Q: The target is a phosphopantetheine-binding protein from Vibrionaceae: MDHEKMSSIIAEALAHIAPEVEITDIDLDEDLREECDLDSMDFLNLLASIKKSTGVSIPESDYAKVRSFSQLQDYLQQHSK

The starting antibody Fv, numbered sequentially along each chain, is: VH: QVQLQESGPGLVKPSETLSLTCTVSGFSSPSMNGHWVRQAPGKGLEWLGVISSSGNTPYNTPFTSRLTISVDTSKNQFSLKLSSVTAADTAVYYCARSRGSSLAHWGQGTLVTVSS VL: EIVLTQSPDFQSVTPKEKVTITCRASQSVQKYLHWYQQKPDQSPKLLIKHATTLHSGIPSRFSGSGSGTDFTLTINSLEAEDAATYYCQQDEIAPLTFGQGTKLEIK

The predicted pose of the binder on its target:
């Protein structure tokens, strides 16, 4: 799955979780929860939405690898077929 | 401005179910989560659980068998039921809402006393 | 479960002095650590979010620092209205947990 498609999937999931956030204002390399004002449950809901869209499950042991938009995008690219 | 108000009986008999409702008024985002926190007299804050905007309800470990948190979106309410109460459940119960990692909006709290 | 241990449990303080309250987590909570103030018979009030960010409407004499496991709330020039109990709270992972509280009283 290409880079732009993964970006679009993440952005759409964020739009449902945090509709007040303007995606173009997010620093892609900063902490996503801080950039989008997400709590731990919002983050879990984000990952659940991504699993529904991509089939990729992110185990708790990998949460540290997906703290930013860019990290999450790279993770999905690496773990999708 | 978001405002929260707890309501329910202030006195509950042992072994019965404590039931509280939090009414949310003012602006409220559908992505905000509903939390219950309690404080026994003279003690610290204890998180009970949350209902997320997606309907997930993680509970604090001691309460998993006794606690139910639910939402009624048509009334802008979320509720707490704690079954099989004892005197140890006597506390001020707060509802709170979060956006992001912190609990920015709190109700006034309601004292629930468990006594015969 | 992440245990938060605050220090001190109680402190009697003089107005205009600097007050420091610490919070130590049993494991890293990164920066997902928040501070609350609770006055007698009132609900808690958010002071600091994400370890260092002052919540809207909170006086600038309050500040927070730290990351990982060790966090500090500082009141740079204590005012009489700051007499309250202070709690830290983590949201790295559920269940959400609070520290046991630090009570400040005015001398």
């Amino acid at each position: 799955m290409d880079h732009e498609k993964m970006s679009s999937i993440i952005a759409e999931a964020l739009a449902h979780i945090a509709p007040e956030v303007e995606i173009t204002d997010i620093d892609l390399d900063e902490d996503l929860r801080e950039e989008c004002d997400l709590d731990s449950m919002d983050f879990l809901n984000l990952l659940a939405s991504i699993k529904k869209s991509t089939g990729v499950s992110i185990p708790e042991s990998d949460y540290a690898k997906v703290r930013s938009f860019s990290q999450l995008q790279d993770y999905l690219q690496q773990h999708s077929k | 401005q978001v405002q929260l108000q707890e309501s329910g009986p202030g006195l509950v008999k042992p072994s019965e179910t404590l039931s509280l409702t939090c009414t949310v008024s003012g602006f409220s985002s559908p992505s905000m989560n509903g939390h219950w926190v309690r404080q026994a007299p003279g003690k610290g804050l204890e998180w009970l659980g949350v209902i997320s905007s997606s309907g997930n309800t993680p509970y604090n470990t001691p309460f998993t068998s006794r606690l139910t948190i639910s939402v009624d979106t048509s009334k802008n309410q979320f509720s707490l039921k704690l079954s099989s109460v004892t005197a140890a459940d006597t506390a001020v119960y707060y509802c709170a809402r979060s956006r992001g990692s912190s609990l920015a909006h709190w109700g006034q709290g309601t004292l629930v006393t468990v006594s015969s | 479960e992440i245990v938060l241990t605050q220090s001190p449990d109680f402190q009697s303080v003089t107005p205009k002095e600097k007050v420091t309250i610490t919070c130590r987590a049993s494991q890293s909570v990164q920066k997902y650590l928040h501070w609350y103030q609770q006055k007698p018979d009132q609900s808690p009030k958010l002071l600091i979010k994400h370890a260092t960010t002052l919540h809207s409407g909170i006086p600038s004499r309050f500040s927070g620092s730290g990351s990982g496991t060790d966090f500090t709330l500082t009141i740079n020039s204590l005012e009489a209205e700051d007499a309250a109990t202070y709690y830290c709270q983590q949201d790295e992972i559920a269940p959400l947990t609070f520290g046991q509280g630090t009570k400040l009283e005015i001398k």

A: Every structure and outcome here is computed by structure prediction, with no binding measured.

Q: What comes of G to H at VH position 100 with D to Y at VL position 91?

A: Predicted binding is weaker, so the start remains the running best. VH G100 makes a backbone hydrogen bond to target D37, while VL D91 forms a salt bridge with target R33 and hydrogen bonds with target S40. Bulky rings may not fit here, but the variant cannot be placed reliably.

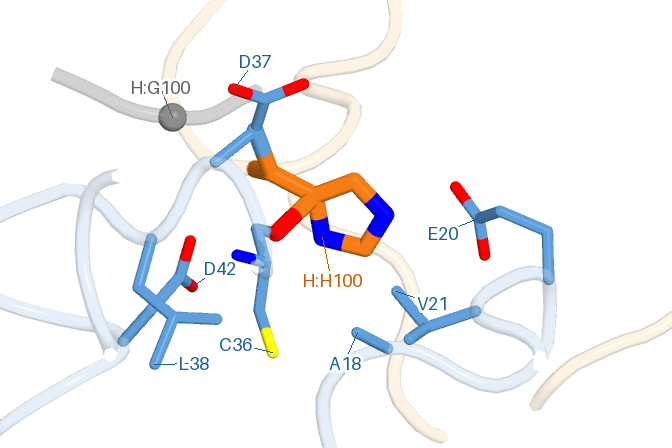
G to H at VH position 100 near target E20, D37 and D42, with the old residue gray, the new orange and the target blue. In every panel, a dashed line is a polar contact in that particular model; the text goes by what most predictions agree on, which may be fewer bonds.

Q: And R to E at VH position 99 with Q to Y at VL position 30?

A: Predicted binding is much stronger, making this the running best. VL Y30 packs against target R67, which the glutamine only grazes, and aromatic rings generally suit arginine's flat charged group. VH E99 has no steady contact, giving up salt bridges to target E20 and D42. Elsewhere, VL H50 gains packing on target E34 and VL E92 a salt bridge to target R33, while VH G100 loses its backbone bond. Neither swap can be credited alone.

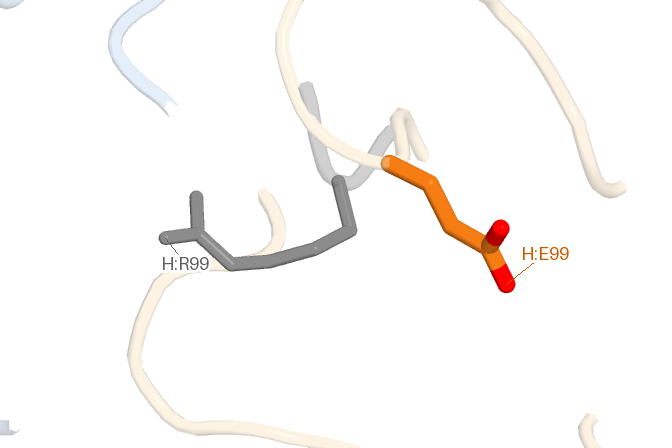
R to E at VH position 99, with the old binder laid onto the new pose and no target residue close enough to draw.

Q: From there, what about Y to W at VL position 30 and E to Y at VL position 92?

A: The pair weakens predicted binding. VL W30 keeps target R67 and adds A64. VL Y92 packs on target Y63 and bonds to R33 through its backbone, but the glutamate's salt bridges to target R33 and R67 disappear. The added packing may not repay that loss.

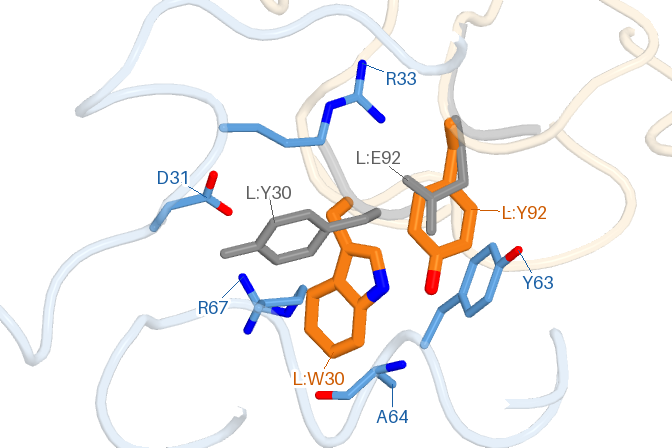
Y to W at VL position 30 and E to Y at VL position 92, with target R33, Y63, A64 and R67.

Q: How does S to I at VH position 101 fare alone?

A: Binding is predicted to be weaker. Serine only brushes target R33 and D39, whereas isoleucine presses against both and L38. A greasy side chain may be shielding charged groups from water without offering them a hydrogen bond.

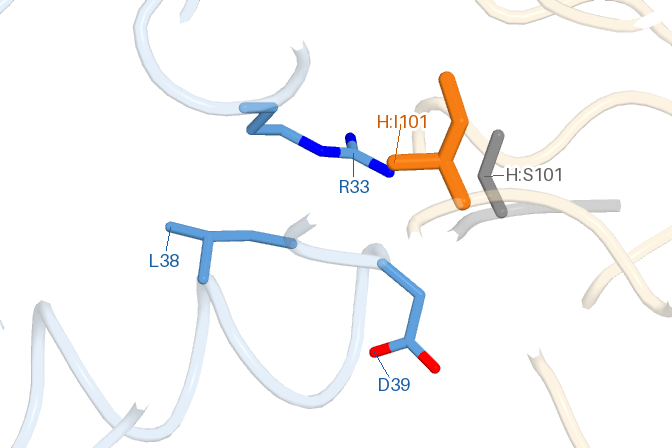
S to I at VH position 101, beside target R33, L38 and D39.

Q: What about Y to G at VL position 30 with I to E at VL position 93?

A: Predicted binding is far weaker. Glycine removes the packing on target R67, and VL E93 puts a negative charge beside target E60, where isoleucine packs. Both plausibly hurt, and VL K31, H50 and D91 lose packing too.

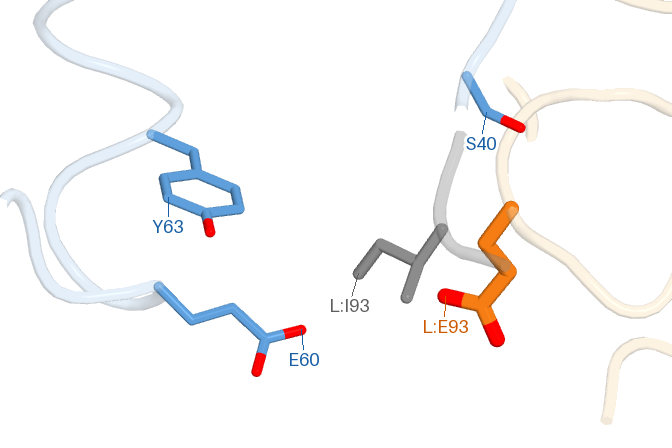
I to E at VL position 93, with target S40, E60 and Y63.

Q: The next trial combines S to E at VH position 31, N to D at VH position 56 and D to E at VL position 91. What happens?

A: Much weaker predicted binding results. VH E31 loses serine's light touch on target E20, and VH D56 loses the hydrogen bond to target N45. VL E91 keeps the aspartate's bonds, so the extra acids near an acidic surface are suspects, though no swap is isolated.

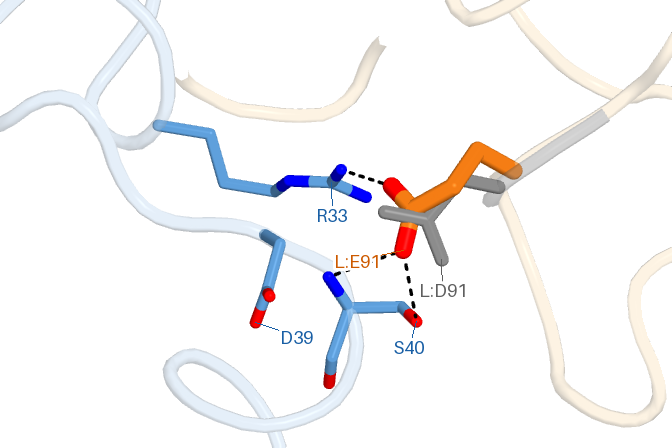
D to E at VL position 91, among target R33, D39 and S40.

Q: And K to Y at VL position 31 with E to F at VL position 92?

A: Modelled binding is much weaker, with no trustworthy placement of the binder. In the running best, VL K31 pairs with target E34, and VL E92 with target R33 and R67. Uncharged rings cannot keep those salt bridges, which may explain the drop.

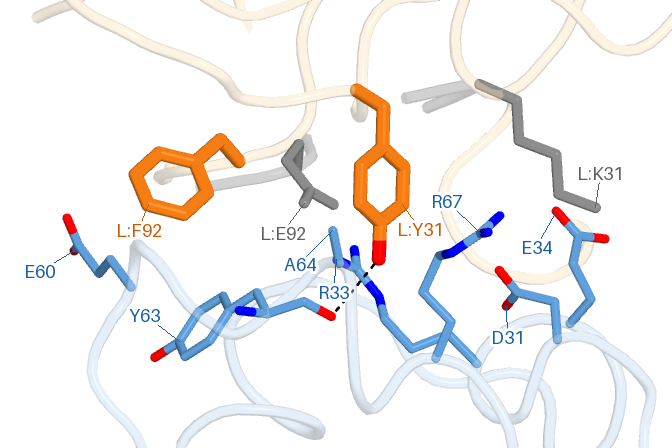
K to Y at VL position 31 and E to F at VL position 92, with target R33, E34 and R67.

Q: What does A to L at VL position 94 do?

A: It strengthens predicted binding and joins the running best. Alanine scarcely reaches target S40, while leucine packs against S40, M41 and L44, probably covering a hydrophobic patch on that helix. VL Y32 also gains packing on target D31.

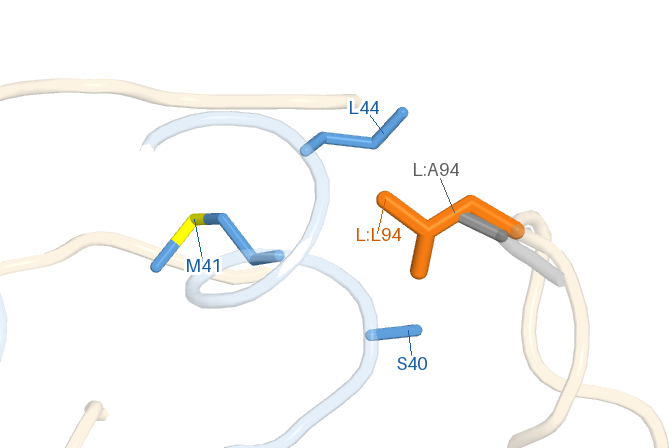
A to L at VL position 94, beside target S40, M41 and L44.

Q: How about S to N at VH position 31, I to Q at VH position 51 and H to I at VL position 50?

A: Predicted binding is about the same, so none is kept. VH N31 trades a hydrogen bond to target E20 for one to the backbone of target I17, and VH Q51 loses a faint contact with target M41. VL I50 still packs on target E34 but cannot hydrogen bond, while VH S54 gains a bond to target N45. These changes may cancel.

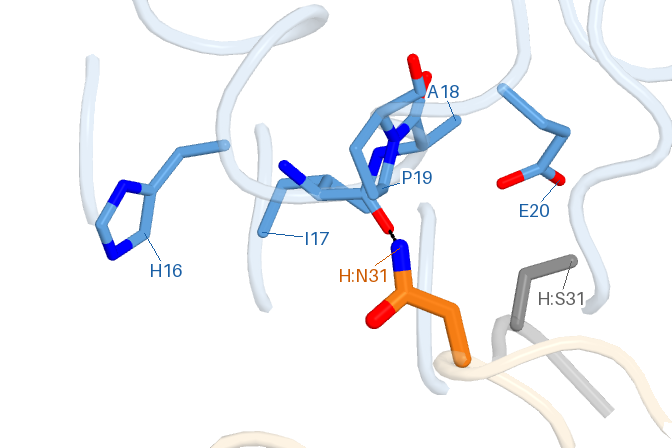
S to N at VH position 31, near target I17, P19 and E20.

Q: What follows from N to I at VH position 33, Y to W at VL position 30 and I to N at VL position 93?

A: The prediction is weaker binding. VH N33 hydrogen bonds to target D39 and D42, which isoleucine cannot do, and VH S31 and N56 lose bonds as well. That seems the likeliest cost, since VL W30 still rests on target R67 and VL N93 replaces packing on target E60 with a hydrogen bond.

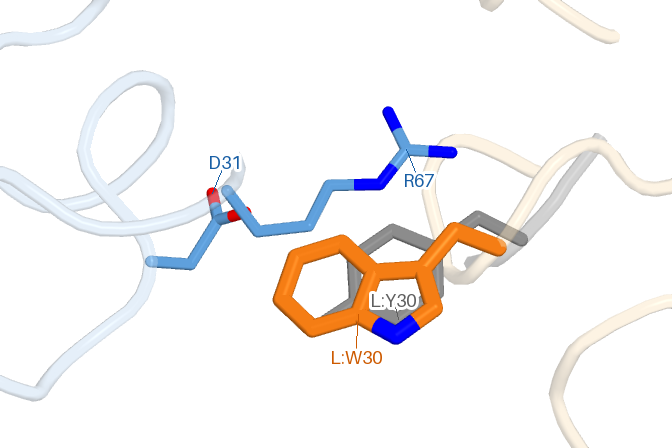
Y to W at VL position 30, with target D31 and R67.

Q: And P to F at VH position 58, I to L at VL position 93 and L to P at VL position 94?

A: Predicted binding is stronger, and all three enter the running best. VL L93 keeps target E60 and adds Y63, a suitable partner for leucine, while VH S31 gains a backbone bond to target E20. Yet VL P94 keeps only target S40 and L44, VH F58 merely skims target M41 where proline packs, and VH N56 loses its bond to target N45. The contacts only partly explain the gain.

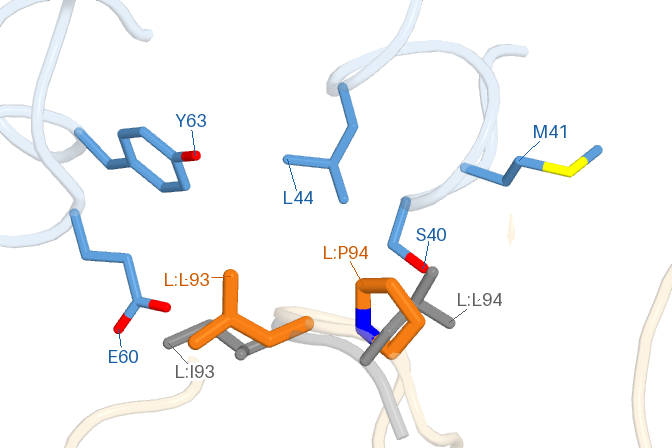
I to L at VL position 93 and L to P at VL position 94, with target S40, L44, E60 and Y63.

Q: What about I to L at VH position 51, S to R at VH position 101 and Y to R at VL position 30?

A: Predicted binding becomes far weaker, and the binder's position is uncertain. In the running best, VH I51 hardly meets target M41, but VH S101 bonds to target R33 and VL Y30 lies against target R67. Each new arginine would face a target arginine, suggesting repulsion.

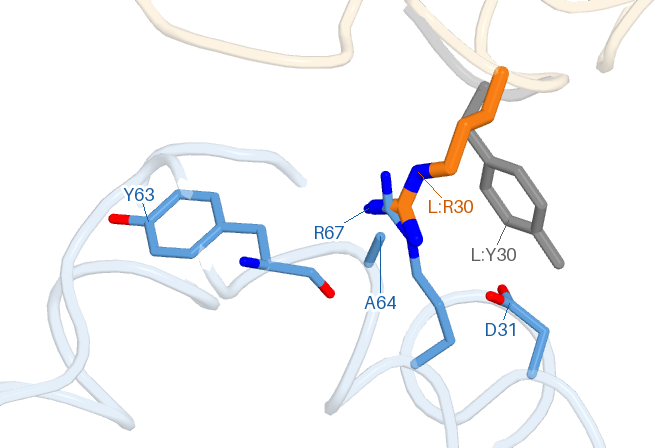
Y to R at VL position 30, laid onto the earlier design's pose near target D31, Y63 and R67.

Q: How do S to R at VH position 31, D to N at VL position 91 and L to V at VL position 93 fare?

A: Together they give weaker predicted binding. VH R31 replaces hydrogen bonds to target E20 with salt bridges to E20 and D42, among other contacts, and VL V93 keeps leucine's partners. However, target R33 loses its salt bridge to VL position 91 and its hydrogen bond to VH S101, which may outweigh the gains.

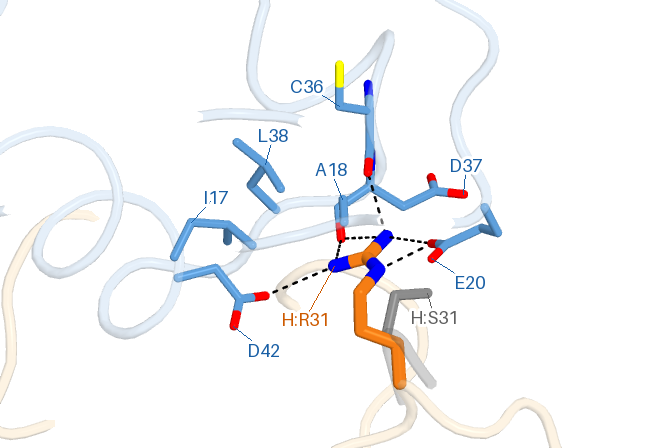
S to R at VH position 31, among target E20, C36, D37 and D42.

Q: What does Y to W at VL position 32 change?

A: Predicted binding hardly moves, and the running best stands. Tryptophan keeps the packing on target D31 and R33 and adds E34, but loses tyrosine's hydrogen bond to D31, apparently an even trade.

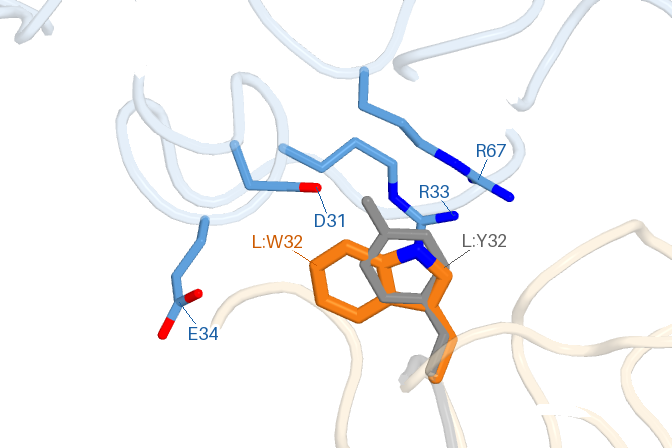
Y to W at VL position 32, beside target D31, R33 and E34.

Q: And that same swap together with S to K at VH position 98?

A: Predicted binding is again essentially unchanged, so neither is kept. Serine only grazes target D39, whereas lysine packs there, bonds to the backbone of target D37 and pairs with target D42. VL W32 packs as in the previous trial. VL H50 loses target E34 and VH S31 its backbone bond to target E20, perhaps offsetting the lysine's contacts.

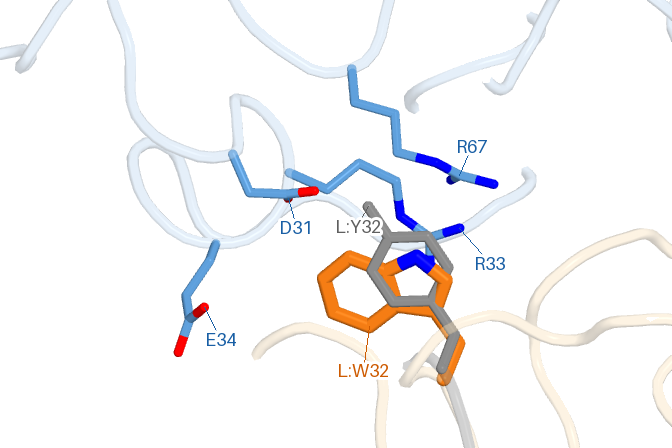
Y to W at VL position 32, with target D31, R33, E34 and R67.

Q: Which design is best overall?

A: The one carrying VH F58 and E99 with VL Y30, L93 and P94. Its predicted binding is much stronger than the start's, and its interface is modelled with confidence.

Its sequence is: VH: QVQLQESGPGLVKPSETLSLTCTVSGFSSPSMNGHWVRQAPGKGLEWLGVISSSGNTFYNTPFTSRLTISVDTSKNQFSLKLSSVTAADTAVYYCARSEGSSLAHWGQGTLVTVSS VL: EIVLTQSPDFQSVTPKEKVTITCRASQSVYKYLHWYQQKPDQSPKLLIKHATTLHSGIPSRFSGSGSGTDFTLTINSLEAEDAATYYCQQDELPPLTFGQGTKLEIK

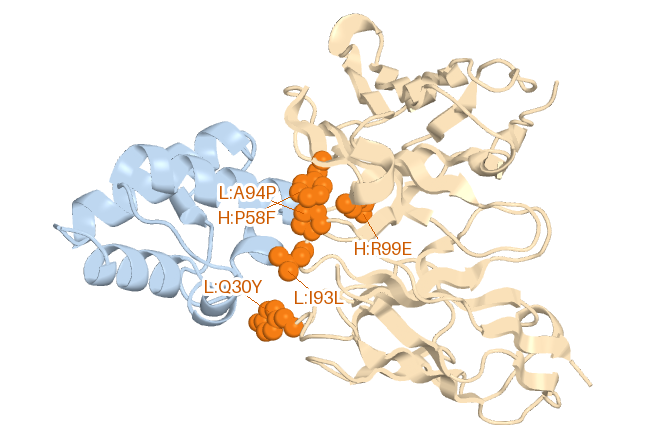
The whole complex, target pale blue and binder pale orange, with side chains that differ from the start as orange spheres.

Q: What does this target want from a binder?

A: The predictions favor matched charges: VL D91 against target R33, VL E92 against target R67 and VL K31 against target E34. They favor small polar side chains at VH positions 31, 33 and 101, which hydrogen bond to target E20, D39, D42 and R33. Packing comes from tyrosine at VL position 30 on target R67, an aromatic ring at VL position 32 on target D31 and R33, and nonpolar residues at VL positions 93 and 94 reaching target Y63 and L44.

They disfavor designs that introduce like charges opposite target E60, R33 or R67, replace the VL salt bridges with rings, or put bulk at VH position 101, though most of that evidence comes from combined swaps. Extra contacts alone, even salt bridges to target E20 and D42, do not ensure stronger predicted binding.